The target was a DUF47 family protein from Dermabacter.

Target sequence: MPLFSLPREKSVYHIFTDLAQCVQASSETLAEALALEGQARQEAFERLQAHAIDAAELNHRIANRLSTSLITPFQADALHGVASAMKLCVTEMERTADLTVRLNLGMLPNRLLEILSVIERAAELVVQCAWKLENPKQLSAFDEDMRRLATHASEHSRTAIAELWENYTQPSDFPVAARTREVIGALECVQLAFQNLSRCVDLLRVKDI

Starting minibinder sequence: MEELKAQLIRELEAAEGDDDPSTDALYRLFVIYRVLKENGAIDEELERRTIEIALEHATEDTQRLARRLARR

Structure prediction before any mutation:
């Protein structure tokens, strides 16, 4: 028997809300990194690196709480999947900002701002989702809303690629075009991470029945 | 911050003189505003002008973003 009670820690569901807020902060910081340039971009990237460290810590705390929880192994595994998917969203956003710094890119095409806007909207939904994870049957609209946003992001990404090659037509443009294409690809990976998160939440909702 | 404040002023003037500013131009303007506001570098007049532009040139997405930023 311990000599005194252990301090009460946050509910695992509260830690999920903290992680979702980290996803939202990351989406806002990514928008700053990509919509701005120079020193402002560098500073936004450094804040996004901090968000990625925070997300990894929060994901680790969730895994620890689930390993000591009295919930079923199946539900614990499904919740761990959701936490890992939220962390992946943050790490893909950090990787995208890192790429813009490493490639020494200037101002990015305005079409990419449309993708960033969709990512911010998806992150807002993730925050709302986190508040409801304890009662997953309340999440029936989340998957539909996320799929609609994924369709919008995909259309913007395809348009961004088409516009890239319409606008960069000279051989001297091709290095910038290729570097910009890498950033569009990284944004596609961010969108896919949000789609994976939606799938993990839907699996949690369906299997809890 | 002074460079971003000067950029905000330029982008506000461009948007105020345009009957139909692009969604992309408005989004960049709001990103700059958000950075300035979070760093305490926004004054009341620039904030008012930014919110008015957002409300005037309403897509649902643009207005929702502007109202969210104004509450911060």
């Amino acid at each position: 028997m311990p000599l005194f009670s252990l301090p009460r820690e946050k509910s695992v569901y509260h830690i999920f809300t903290d992680l979702a807020q980290c996803v939202q902060a990351s989406s806002e910081t990514l928008a700053e990194a990509l919509a701005l340039e120079g020193q402002a971009r560098q500073e936004a990237f450094e804040r996004l690196q901090a968000h990625a460290i925070d997300a990894a810590e929060l994901n680790h705390r969730i895994a620890n709480r689930l390993s000591t929880s009295l919930i079923t192994p199946f539900q614990a595994d499904a919740l761990h999947g959701v936490a890992s998917a939220m962390k992946l969203c943050v790490t893909e956003m950090e990787r995208t900002a890192d790429l813009t710094v490493r490639l020494n890119l200037g101002m990015l095409p305005n079409r990419l701002l449309e993708i960033l806007s969709v990512i911010e909207r998806a992150a807002e939904l993730v925050v709302q989702c986190a508040w409801k994870l304890e009662n997953p049957k309340q999440l029936s609209a989340f998957d539909e809303d996320m799929r609609r946003l994924a369709t919008h992001a995909s259309e913007h990404s395809r348009t961004a690629i088409a516009e890239l090659w319409e606008n960069y037509t000279q051989p001297s443009d091709f290095p910038v075009a290729a570097r910009t294409r890498e950033v569009i690809g990284a944004l596609e990976c961010v969108q896919l991470a949000f789609q994976n998160l939606s799938r993990c939440v839907d699996l949690l909702r369906v299997k809890d029945i | 911050m002074e460079e971003l404040k000067a950029q905000l002023i330029r982008e506000l003037e461009a948007a105020e003189g345009d009957d139909d500013p692009s969604t992309d131009a408005l989004y960049r303007l709001f990103v700059i505003y958000r950075v300035l506001k979070e760093n305490g570098a926004i004054d009341e007049e620039l904030e008012r002008r930014t919110i008015e532009i957002a409300l005037e040139h309403a897509t649902e997405d643009t207005q929702r973003l502007a109202r969210r930023l104004a509450r911060r």

All structures and outcomes here were predicted rather than measured, and real binding may differ.

## Mutant 1: Val35 to Ala

With Val35 changed to Ala in helix 2, the binder was predicted to bind about as before. Valine rested against target Glu32, and alanine still reached it. Nearby, binder Val31 lost touch with target Ala35, and binder Arg34 gave up its salt bridge to target Glu32 and its hydrogen bond to the target's Glu28 backbone, apparently at little cost. The starting design remained the baseline.

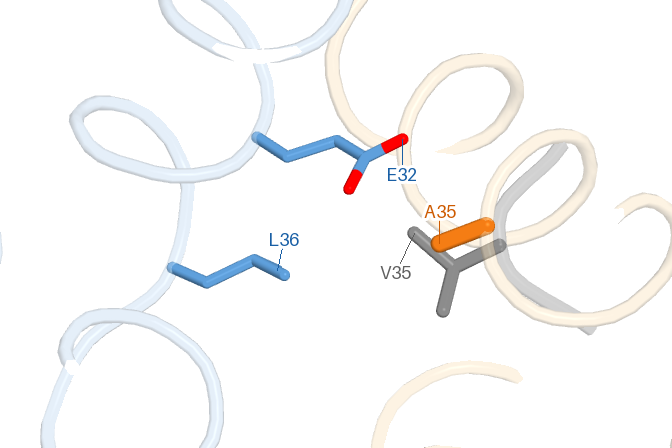
Val35 to Ala, with the old side chain in gray, the new one in orange, and target Glu32 and Leu36 in blue. Dashes in these pictures mark polar contacts in a single prediction; the text counts only contacts that most of the models share.

## Mutant 2: Ile32 to Ala

Applied to the baseline, Ile32 to Ala in helix 2 strongly disfavored predicted binding. The isoleucine only grazed target Leu36, yet the mutant could not be placed reliably on the target. So marginal a contact does not explain the loss, though the side chain may also have supported the binder's own fold. Ile32 stayed.

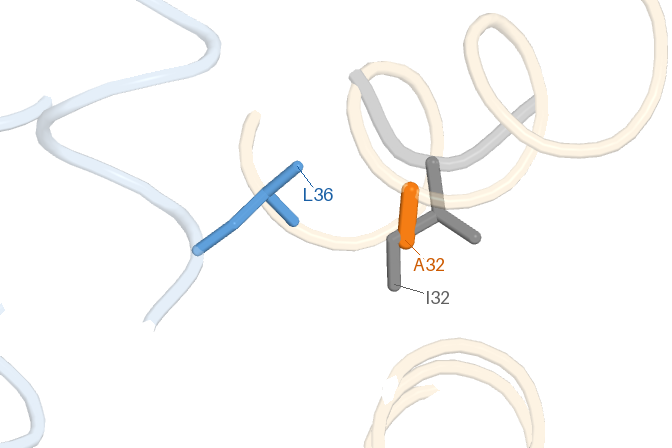
Ile32 to Ala, beside target Leu36.

## Mutant 3: Val31 to Asn

The computed outcome of Val31 to Asn was strongly negative for binding, and the edit was dropped. From helix 2, valine had nestled against target Ala31, Glu32 and Ala35; with asparagine, the binding arrangement became uncertain. A polar amide probably suited this patch poorly, since alanine methyl groups cannot replace the hydrogen bonds it makes with water.

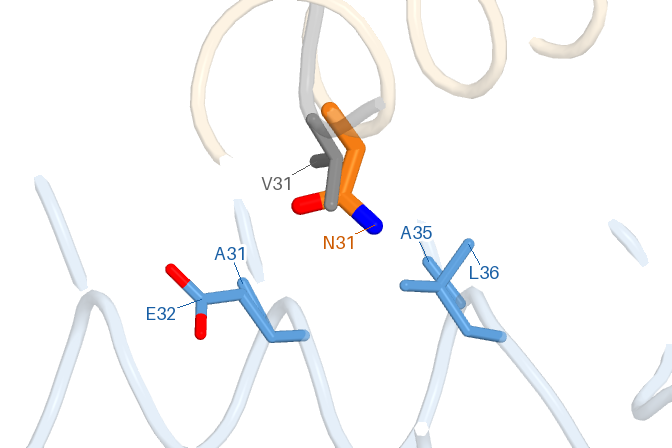
Val31 to Asn, laid onto the baseline's pose, with target Ala31, Glu32, Ala35 and Leu36.

## Mutant 4: Arg34 to Lys

With Arg34 changed to Lys in helix 2, the binder was expected to bind far less readily. Arginine had formed salt bridges to target Glu32 and Glu120 while lying against target Glu28 and hydrogen bonding to its backbone. Lysine kept the charge but gave no dependable complex, suggesting that arginine's reach and broad guanidinium group mattered. The baseline stood.

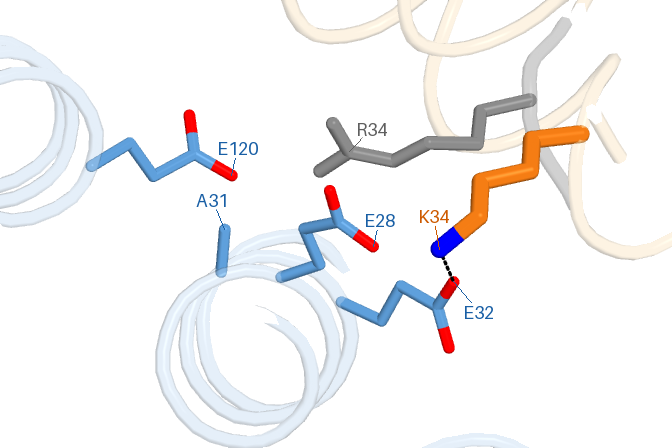
Arg34 to Lys, among target Glu28, Ala31, Glu32 and Glu120.

## Mutant 5: Arg28 to Gly

Introduced into helix 2, Arg28 to Gly disfavored modelled binding and was set aside. The arginine had leaned on target Leu113 and hydrogen bonded to target Asn110 and the backbone of target Ala35. Glycine has no side chain to do this, and the mutant's position was unresolved. Its flexibility may also have loosened the helix.

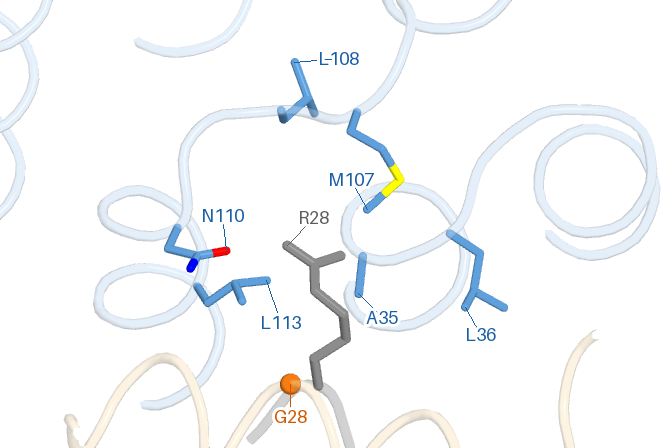
Arg28 to Gly, with target Ala35, Leu36, Met107, Leu108, Asn110 and Leu113.

## Mutant 6: Asp61 to Thr

Against the baseline, Asp61 to Thr in helix 4 was computed to be strongly negative for binding. Aspartate had made a salt bridge with target Arg121, whereas the mutant had no trustworthy placement. Short, neutral threonine presumably removed that attraction and offered nothing in exchange. The edit was not kept.

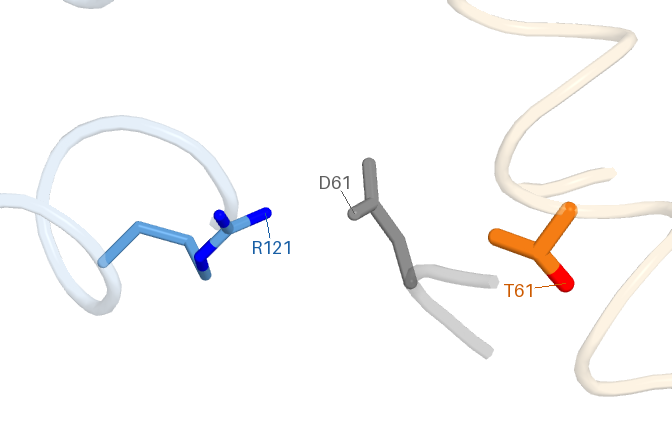
Asp61 to Thr, laid onto the baseline's pose, near target Arg121.

## Mutant 7: Ile32 to Thr

Carrying Ile32 to Thr, the binder was predicted to bind less readily, so the baseline held. The light touch on target Leu36 gave way to an uncertain complex. Threonine retains isoleucine's branching but, like alanine, is smaller and less hydrophobic. Both results hinted that helix 2 needed nonpolar bulk here, for reasons the target contact alone did not reveal.

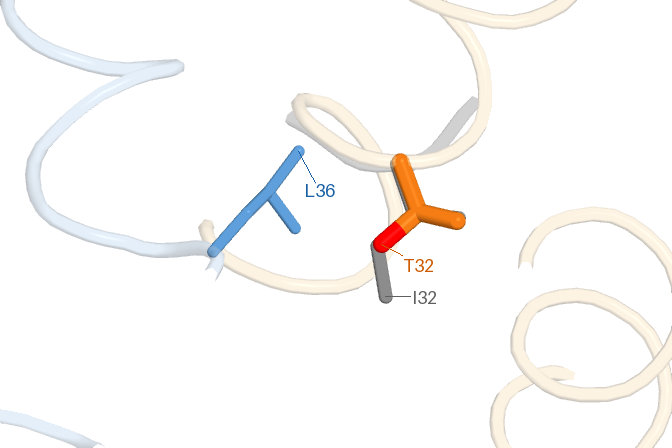
Ile32 to Thr, beside target Leu36.

## Mutant 8: Arg64 to Met

Applied to helix 4, Arg64 to Met was neutral for predicted binding and was not carried forward. Arginine had paired with target Glu124 while sitting near the positive target Arg121; methionine simply lay against Glu124. Losing an attraction and a repulsion together may have balanced out. Binder Arg34 again shed its links to target Glu32 and the target's Glu28 backbone.

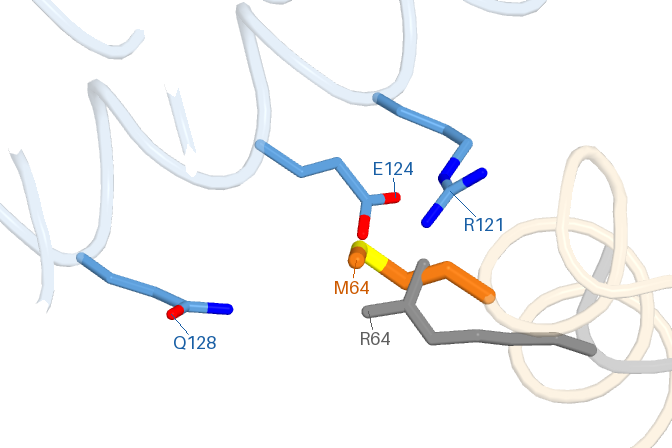
Arg64 to Met, with target Arg121, Glu124 and Gln128.

## Mutant 9: Arg64 to Asn

The computed effect of Arg64 to Asn on binding was flat, leaving the baseline unchanged. Asparagine touched target Glu124 and replaced the salt bridge with a hydrogen bond. Binder Asp61 gained a backbone hydrogen bond to target Ser117 but neared the negative target Glu114, and binder Val31 slipped off target Ala35. Position 64 seemed not to need a charge.

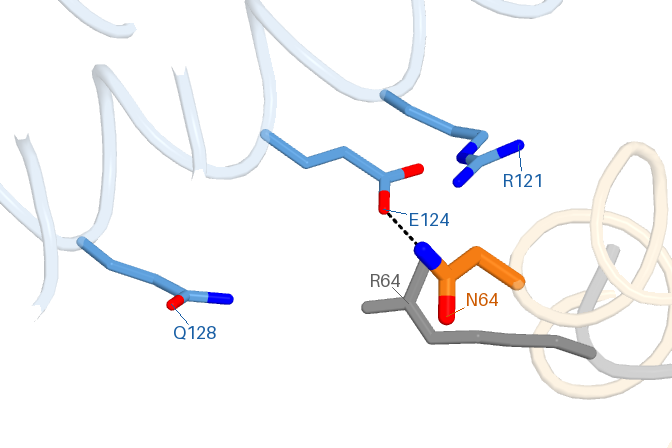
Arg64 to Asn, with target Arg121, Glu124 and Gln128.

## Mutant 10: Arg34 to Val

With Arg34 changed to Val, the binder was expected to bind far less readily. Valine is too short and nonpolar to reproduce arginine's interactions with target Glu28, Glu32 and Glu120, and no convincing complex emerged. Together with lysine, it suggested that this acidic patch called for arginine specifically. Arg34 stayed.

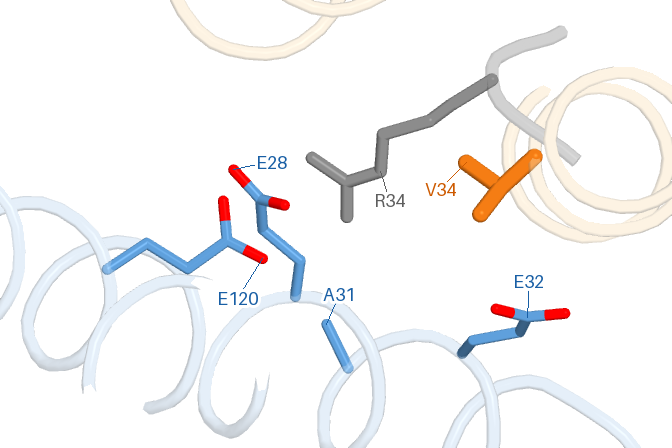
Arg34 to Val, among target Glu28, Ala31, Glu32 and Glu120.

## Mutant 11: Tyr27 to Val

Made in helix 2 of the baseline, Tyr27 to Val strongly disfavored modelled binding and was discarded. The tyrosine had sat among target Ala31, Leu113, Leu116, Ser117 and Glu120, hydrogen bonding to the last. With valine, the binder's placement was doubtful, probably because a small side chain could neither cover this largely nonpolar surface nor reach the glutamate.

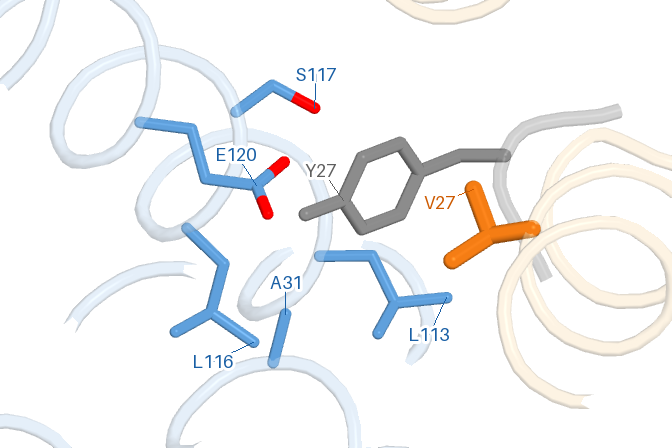
Tyr27 to Val, with target Ala31, Leu113, Leu116, Ser117 and Glu120.

## Mutant 12: Asp24 to Phe

Compared with the baseline, Asp24 to Phe came out negative for predicted binding. Early in helix 2, aspartate had pressed against target Asn110 and Glu114, close to the latter's negative charge. Phenylalanine removed that repulsion but gave no reliable arrangement, perhaps because its ring was too bulky for the space. The edit was dropped.

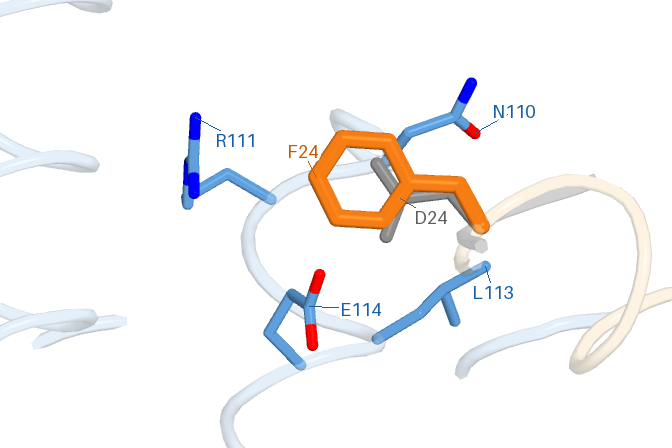
Asp24 to Phe, with target Asn110, Arg111, Leu113 and Glu114.

## Mutant 13: Asp24 to Gly

With Asp24 changed to Gly, the binder was predicted to bind far more readily, and this became the baseline. Aspartate's contacts with target Asn110 and Glu114 gave way to a hydrogen bond from the glycine backbone to Glu114. Binder Arg28 gained a hydrogen bond to the backbone of target Leu108, while binder Arg34 lost its bonds to target Glu32 and the target's Glu28 backbone. Since phenylalanine had also removed the charge, glycine's advantage probably lay in its smallness, which would let the backbone approach the target.

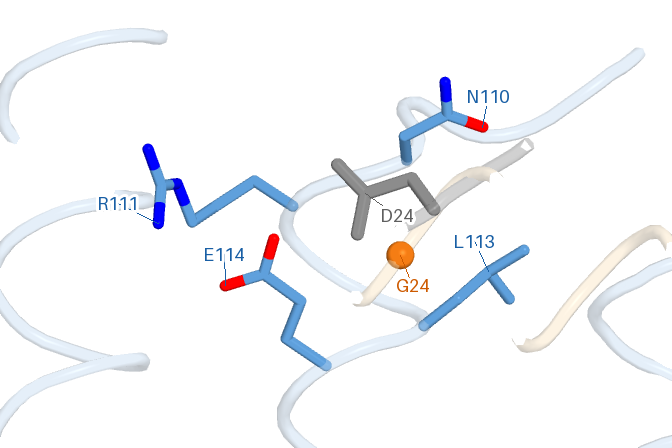
Asp24 to Gly, with target Asn110, Arg111, Leu113 and Glu114.

## Mutant 14: Thr23 to Asp

Added to the Gly24 baseline, Thr23 to Asp favored predicted binding and was kept. Threonine had rested against target Glu114, and aspartate did the same while bringing like charges together, so the contacts do not explain the gain. Aspartate often stabilizes the beginning of a helix, and might have done so for helix 2.

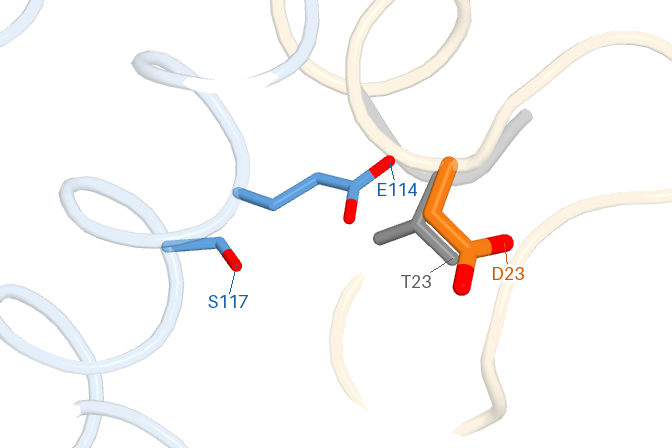
Thr23 to Asp, near target Glu114 and Ser117.

## Mutant 15: Asp61 to His

Against the baseline carrying Asp23 and Gly24, the computed outcome of Asp61 to His was positive for binding, and the edit was retained. By now the aspartate only brushed target Arg121. Histidine lay against target Glu120 and Arg121 and hydrogen bonded to target Glu124, although binder Arg68 lost a salt bridge to that same residue. The ring plausibly supplied reach and surface that threonine had lacked, though the two were tried on different baselines.

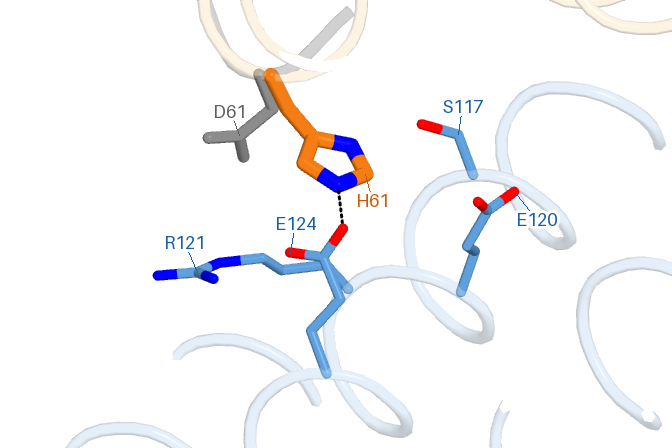
Asp61 to His, with target Ser117, Glu120, Arg121 and Glu124.

## The final design

The best design combined Thr23 to Asp, Asp24 to Gly and Asp61 to His, and was predicted to bind far better than the start.

Final sequence: MEELKAQLIRELEAAEGDDDPSDGALYRLFVIYRVLKENGAIDEELERRTIEIALEHATEHTQRLARRLARR

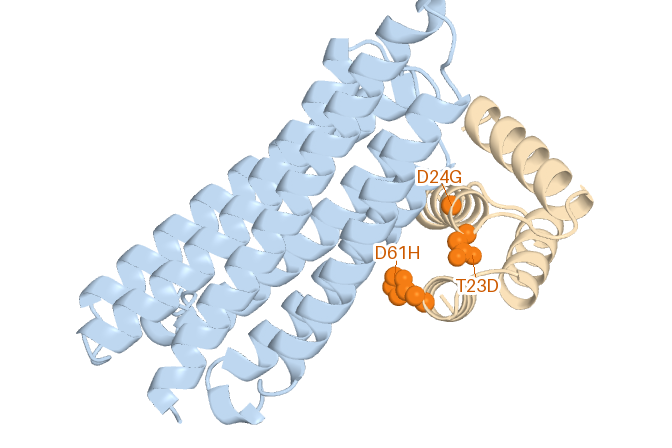
The final complex, with the target in pale blue, the binder in pale orange, and side chains that differ from the start as orange spheres.

## What this target wants

The predictions favored an interface carried by binder helix 2. Tyr27 laid an aromatic ring against target Leu113 and Leu116 and offered a hydroxyl to target Glu120, while nonpolar Val31 covered the target's Ala31 and Ala35. Binder Arg28 hydrogen bonded to target Asn110 and nearby backbone, and binder Arg34 paired with target Glu120. The binder also did best with a bulky hydrophobic residue at 32, aspartate at 23, and glycine at 24, where the backbone met target Glu114.

On binder helix 4, the predictions favored histidine at 61, reaching target Glu120, Arg121 and Glu124. Binder positions 35 and 64 tolerated the substitutions tried. The changes to avoid in the binder were bulk at 24, a polar amide at 31, smaller residues at 27 or 32, threonine at 61, and loss of arginine at 28 or 34, where at 34 even lysine was predicted to be a poor substitute.